Mutations in a minibinder against FhaA

The target is FhaA, a conserved FHA-domain protein from Mycobacteriales.

Target sequence: MCPLALRARPSNDRLTPTKAVTGGYGSAGTSVTLQLDDGSGRTYQLREGSNIIGRGQDAQFRLPDTGVSRRHLEIRWDGQVALLADLNSTNGTTVNNAPVQEWQLADGDVIRLGHSEIIVRMH

Starting binder: QGRIDRIFFSKDGKLLLIIHDGTIYRMELPAELRPKNASRAELQRAMRKNRRRYARAAVRAVEEAARQ

Predicted structure:
Amino acid sequence: MCPLALRARPSNDRLTPTKAVTGGYGSAGTSVTLQLDDGSGRTYQLREGSNIIGRGQDAQFRLPDTGVSRRHLEIRWDGQVALLADLNSTNGTTVNNAPVQEWQLADGDVIRLGHSEIIVRMH
Amino acid sequence: QGRIDRIFFSKDGKLLLIIHDGTIYRMELPAELRPKNASRAELQRAMRKNRRRYARAAVRAVEEAARQ
């Protein structure tokens, strides 16, 4: 059953950027902080764009854990969503005890890599 | 340029999140491509099993947008 159809716009018009608001003026909005849960008190606030977590010197958040690859995972942040990708690490990445390759992060997520735990804080 | 750097499910499994040329985009999936069960484990399995199909859908969407 197909009624007389008006041609709709192509479905590709649904490809939209996730970042929809202007920042800068009192956008006290979302920031994402990674809190290393090893007693050190270390934190790292995501930058917009790419954030590498790993043991290597190129990592934006460096972990001294020998079970962590030099470039272990990347988190991309655009002001609205934080997207985690494992960078083919030797020991893998879990979020809330589930192995992941690519995953959208939520507030309170626990990332495990090597012997390290990182708590995601989104505010 | 139609390069797709990475693709992700949204938390509810209804959107494909696409990193293209440094920008994150959202795309609604056709119903036939949406995972039926949106548990975290099912989303990871769906991406692993069907990555090429999701990647092709993302490439088509990016290419169509570039023609506008």

All structures and binding effects here are computed; none has been measured.

Variant 1. F8I + A65Y is compared with the starting binder, the first reference. Binder Phe8, on the first strand, lies against target Leu83, Leu84, Glu102 and Trp103; helical Ala65 has no stable contact. The variant ranks about level and is not kept. The pose shifts, Ile8 retains all those partners but Leu84, and Tyr65 finds none. A smaller hydrophobic side chain seems tolerable at position 8.

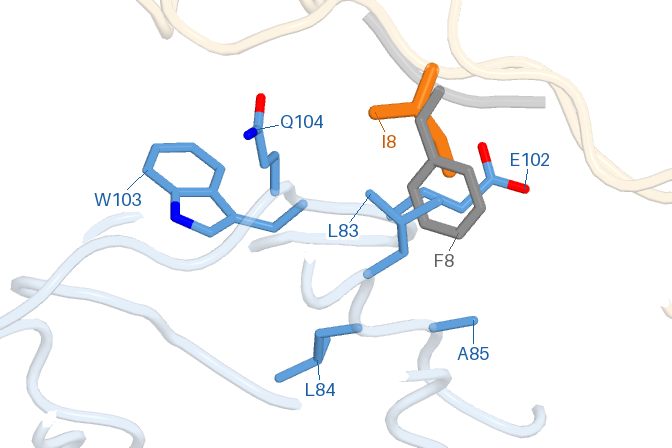
F8I beside target Leu83, Glu102 and Trp103, with the old side chain gray, the new one orange and target residues blue. Throughout, dashed lines are the polar contacts of just the one model drawn; the discussion ignores those that don't recur across predictions.

Variant 2. R40K changes a binder helix residue that rests on target Trp103. It scores below the reference. No reliable pose emerges, so the cause is uncertain, but lysine preserves the charge, suggesting that shape or hydrogen-bonding geometry matters here.

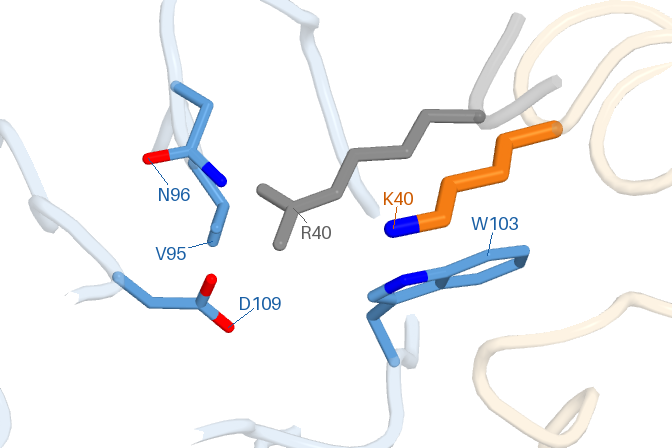
R40K near target Val95, Asn96, Trp103 and Asp109.

Variant 3. R26I replaces an arginine on the binder's third strand that only grazes target Arg14. Predicted affinity is far lower. The model cannot place the binder with confidence, and so faint an original contact does not explain the loss.

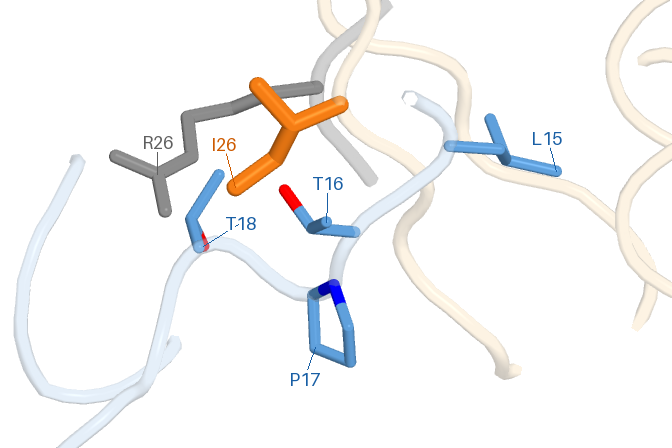
R26I overlaid on the reference pose, near target Leu15, Thr16, Pro17 and Thr18.

Variant 4. L17Y alters the binder's second strand, where Leu17 touches target Leu83 and Gln104. The variant is predicted to bind much more tightly and becomes the reference. Tyr17 keeps both partners and adds target Thr18 and Val81; its broad ring probably covers this largely hydrophobic patch more fully. Binder Ala61 also reaches target Leu15, while binder Arg6 loses its salt bridge to Glu74 and Ile19 leaves Leu83.

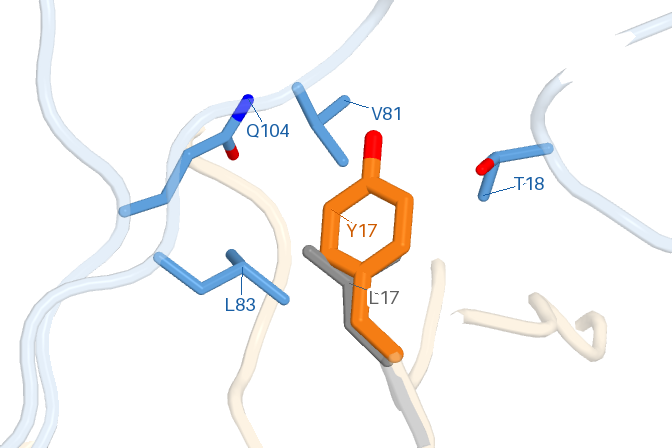
L17Y with target Thr18, Val81, Leu83 and Gln104.

Variant 5. In R6W + A61V, binder Arg6 starts out touching target Ala85 and forming a salt bridge with Glu102, and helical Ala61 meets target Leu15. The pair ranks far worse, without a dependable pose. Losing the charge pair or crowding the alanine's site could each be responsible.

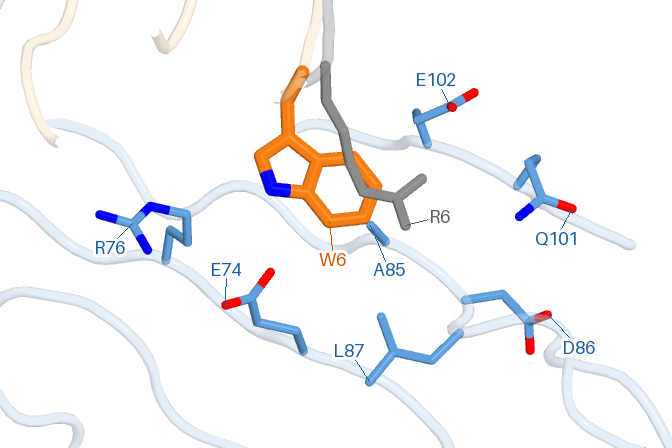
R6W overlaid on the reference pose, near target Glu74, Ala85 and Glu102.

Variant 6. R51G + Q68Y replaces the binder's helical Arg51, salt-bridged to target Glu102, and terminal Gln68, which has no lasting contact. The combination is expected to hurt binding. Neither new residue engages the target, although binder Thr23, Tyr25 and Ala65 gain contacts at target Arg9 or Pro10. The lost salt bridge and glycine's poor helix propensity are plausible causes, but neither mutation is tested alone.

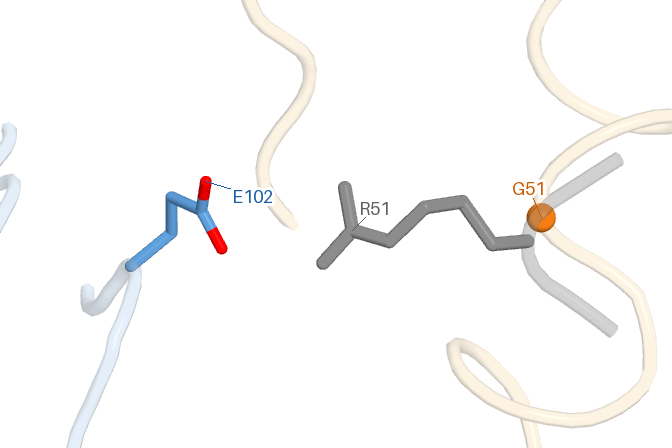
R51G beside target Glu102.

Variant 7. Q44I + A61I changes two binder helix positions: Gln44 hydrogen-bonds to the backbone of target Pro99 and touches Trp103, while Ala61 sits against Leu15. The variant scores far below the reference, and its placement is uncertain. Isoleucine cannot make glutamine's side-chain hydrogen bond. However, this is another large drop involving a branched residue at position 61, so crowding there may contribute.

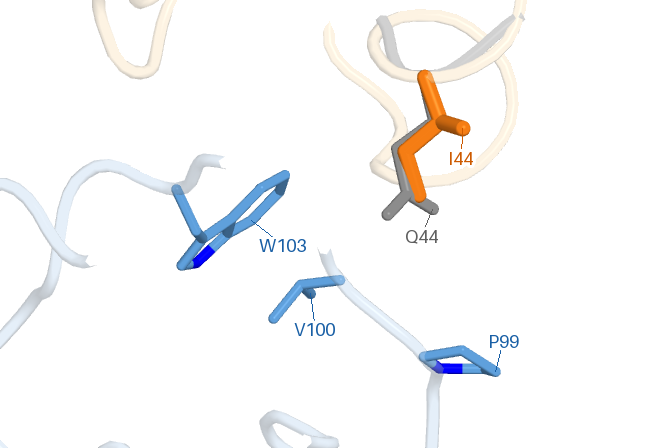
Q44I overlaid on the reference pose, near target Pro99, Val100 and Trp103.

Variant 8. F8R substitutes the binder ring that contacts target Leu83, Glu102 and Trp103. Binding is predicted to be much weaker, and no trustworthy pose results. Since isoleucine was tolerated in variant 1, the site probably needs a nonpolar group and resists burying a charge, even beside a glutamate.

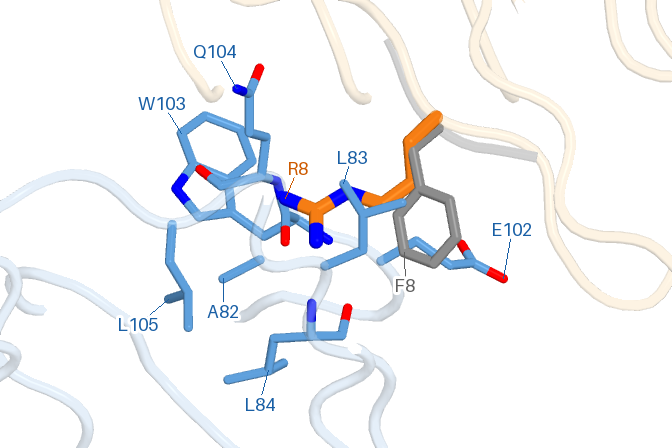
F8R overlaid on the reference pose, near target Leu83, Glu102 and Trp103.

Variant 9. T23E + E64W involves two peripheral binder residues: strand residue Thr23 brushes target Arg76, and helical Glu64 just reaches Asn12. The variant ranks worse. Glu23 forms a salt bridge with target Lys19, Trp64 leans on Asn12, and binder Leu43 meets Trp103, but Tyr17 loses target Gln104. The gains at the rim may not repay that disturbance nearer the center.

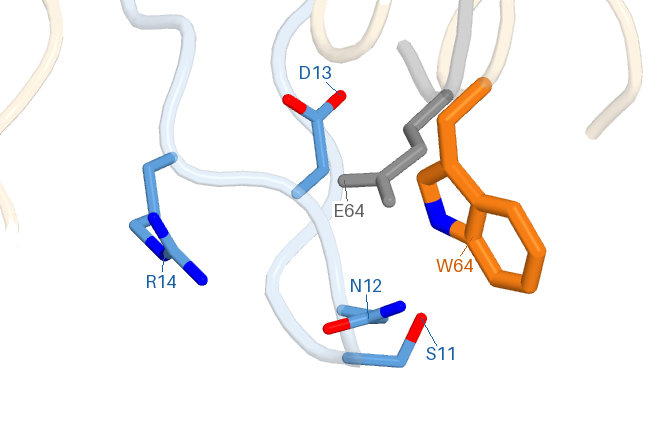
E64W beside target Ser11, Asn12, Asp13 and Arg14.

Variant 10. K11R changes a binder loop residue that touches target Gln104 and hydrogen-bonds to it through its own backbone. Predicted affinity is higher, and this variant becomes the reference. Arg11 preserves those interactions and adds a hydrogen bond to the Gln104 backbone, contacts with Trp103 and Ala106, and a salt bridge to Asp109. Arginine's longer reach and flat, multi-donor tip likely let it serve several partners at once.

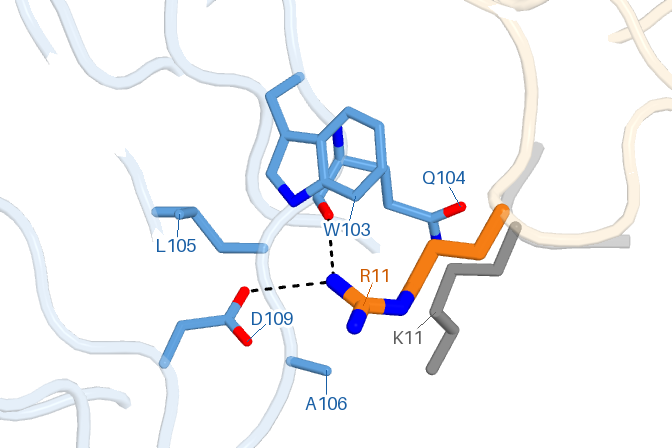
K11R with target Trp103, Gln104, Ala106 and Asp109.

Variant 11. I24G removes a side chain from the binder's third strand. Ile24 contacts target Thr18, Asp78, Val81 and Leu83, and its backbone hydrogen-bonds with Thr18. The variant scores far below the reference and cannot be positioned reliably. Glycine probably leaves the hydrophobic patch uncovered and loosens the strand.

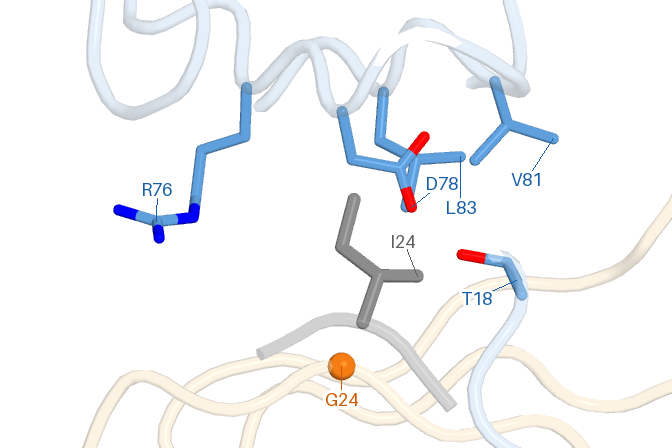
I24G overlaid on the reference pose, near target Thr18, Asp78, Val81 and Leu83.

Variant 12. E64S shortens a binder helix residue that now skims target Ser11. Predicted affinity is essentially unchanged, so the reference stays. Ser64 has no persistent partner, while binder Arg40 gains a hydrogen bond to the target Asn96 backbone. The glutamate appears to contribute little in this pose.

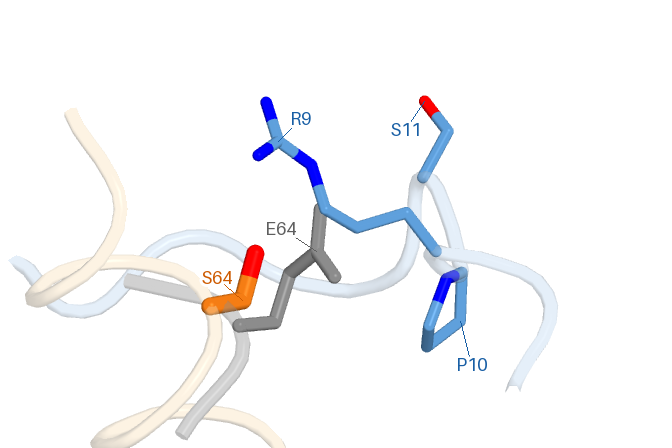
E64S near target Arg9, Pro10 and Ser11.

Variant 13. I7Y + I19L alters two binder strands: Ile7 is in marginal contact with target Glu102, and Ile19 lies along Arg76. Together they are expected to hurt binding. The pose moves, but both positions keep the same partners, so the contacts offer little explanation. Giving up two strand-favoring, beta-branched residues may unsettle the binder's sheet.

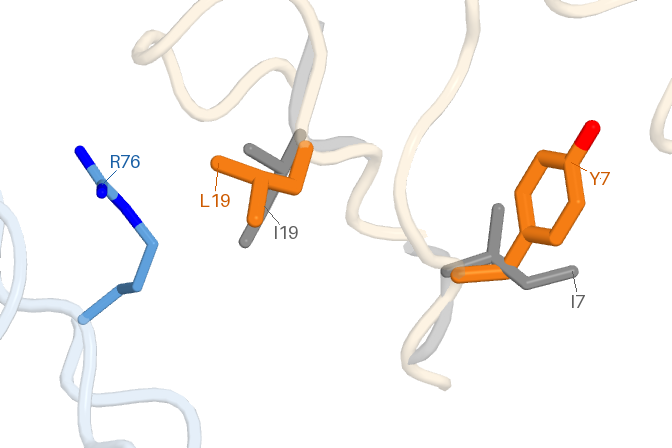
I19L, from I7Y + I19L, beside target Arg76.

Variant 14. A38P + R40Q changes binder loop residue Ala38, which has no regular target contact, and Arg40, which hydrogen-bonds to the target Val95 backbone and touches Ala98, Val100 and Trp103. The pair ranks better and becomes the reference. Gln40 retains those contacts and adds a hydrogen bond to the Ala98 backbone; Pro38 stays clear of the target. The pose shifts: binder Tyr17 loses target Thr18, Ile24 exchanges its backbone pairing with Thr18 for Ser11, and Tyr25 meets Ala8. An amide may suit the exposed backbone, which would fit lysine's poorer showing, and proline may stiffen the loop. Their effects cannot be separated.

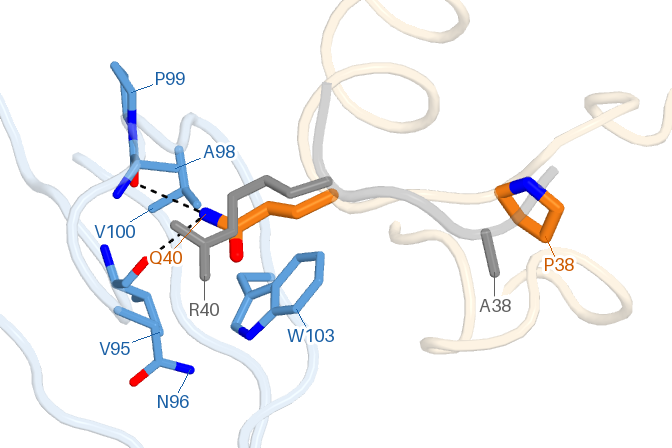
R40Q, from A38P + R40Q, near target Val95, Ala98, Val100 and Trp103, with the earlier binder overlaid on the new pose.

Variant 15. Y17R replaces the binder ring that now covers target Ser11, Val81 and Leu83. The variant is predicted to bind more weakly. Arg17 retains only Leu83. Among other rearrangements, binder Arg11 loses its backbone hydrogen bond to target Gln104, and Ile19 regains Leu83. As with leucine, a narrower side chain seems to cover this patch less well than tyrosine.

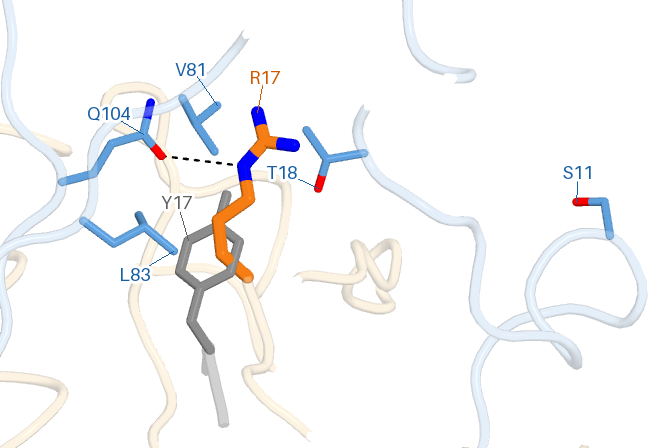
Y17R with target Ser11, Val81, Leu83 and Gln104.

Variant 16. F replaces I in I19F, at the binder strand position that rests against target Arg76. The variant scores below the reference. Phe19 gains no partner; binder Gly22 loses its backbone hydrogen bond to Arg76, and Arg11 loses target Ala106, although Phe8 and Gln44 pick up Trp103. The ring may displace Arg76. Together with variant 13, this suggests a preference for isoleucine's shape.

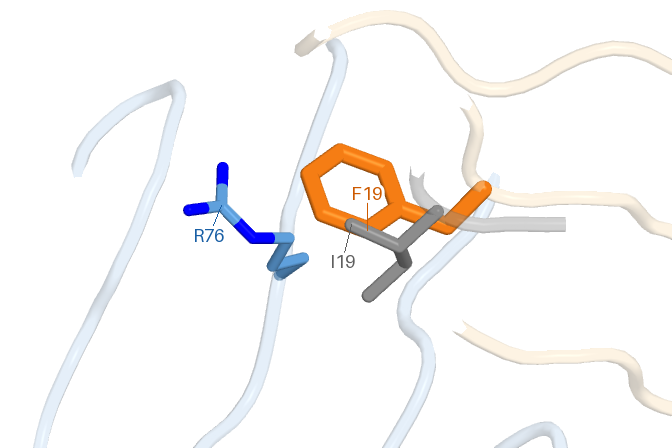
I19F beside target Arg76.

The best design is variant 14, carrying K11R + L17Y + A38P + R40Q. It ranks far better than the starting binder, and its interface is predicted with confidence.

Final binder: QGRIDRIFFSRDGKLLYIIHDGTIYRMELPAELRPKNPSQAELQRAMRKNRRRYARAAVRAVEEAARQ

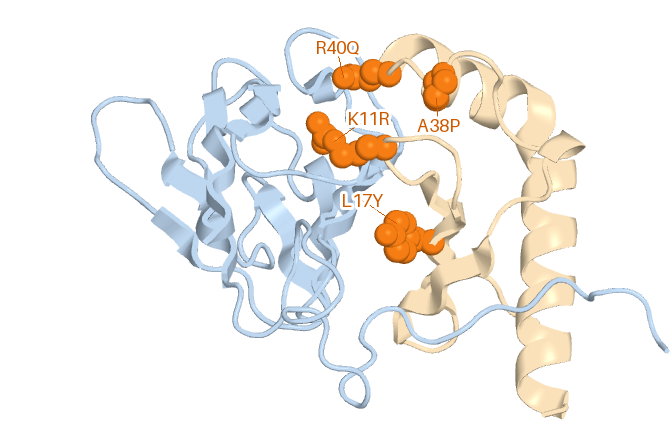
The final complex, with the target pale blue, the binder pale orange and side chains that differ from the start as orange spheres.

The predictions favor nonpolar cover for the target's strand surface around Val81 and Leu83: tyrosine at binder position 17, isoleucine at 24, and phenylalanine or possibly isoleucine at 8. Isoleucine at 19 suits the neighboring target Arg76, which also hydrogen-bonds to the binder's Gly22 backbone.

Around this patch, they favor polar groups with the right reach. Binder Arg11 links target Gln104 and Asp109, and Arg51 pairs with Glu102. Glutamines at 40 and 44 hydrogen-bond to the target backbone between Val95 and Glu102, though the evidence for each comes from paired mutations. In the final pose, binder residues 24 to 27 and Ala61 also hold the target's Leu6 to Ser11 loop, partly through backbone hydrogen bonds; that region's contacts vary between models and are less certain.

The predictions argue against arginine at binder position 8 or 17, glycine at 24, phenylalanine at 19, lysine at 40 and isoleucine at 26. More tentatively, they discourage enlarging Ala61 or replacing Arg6 and Arg51.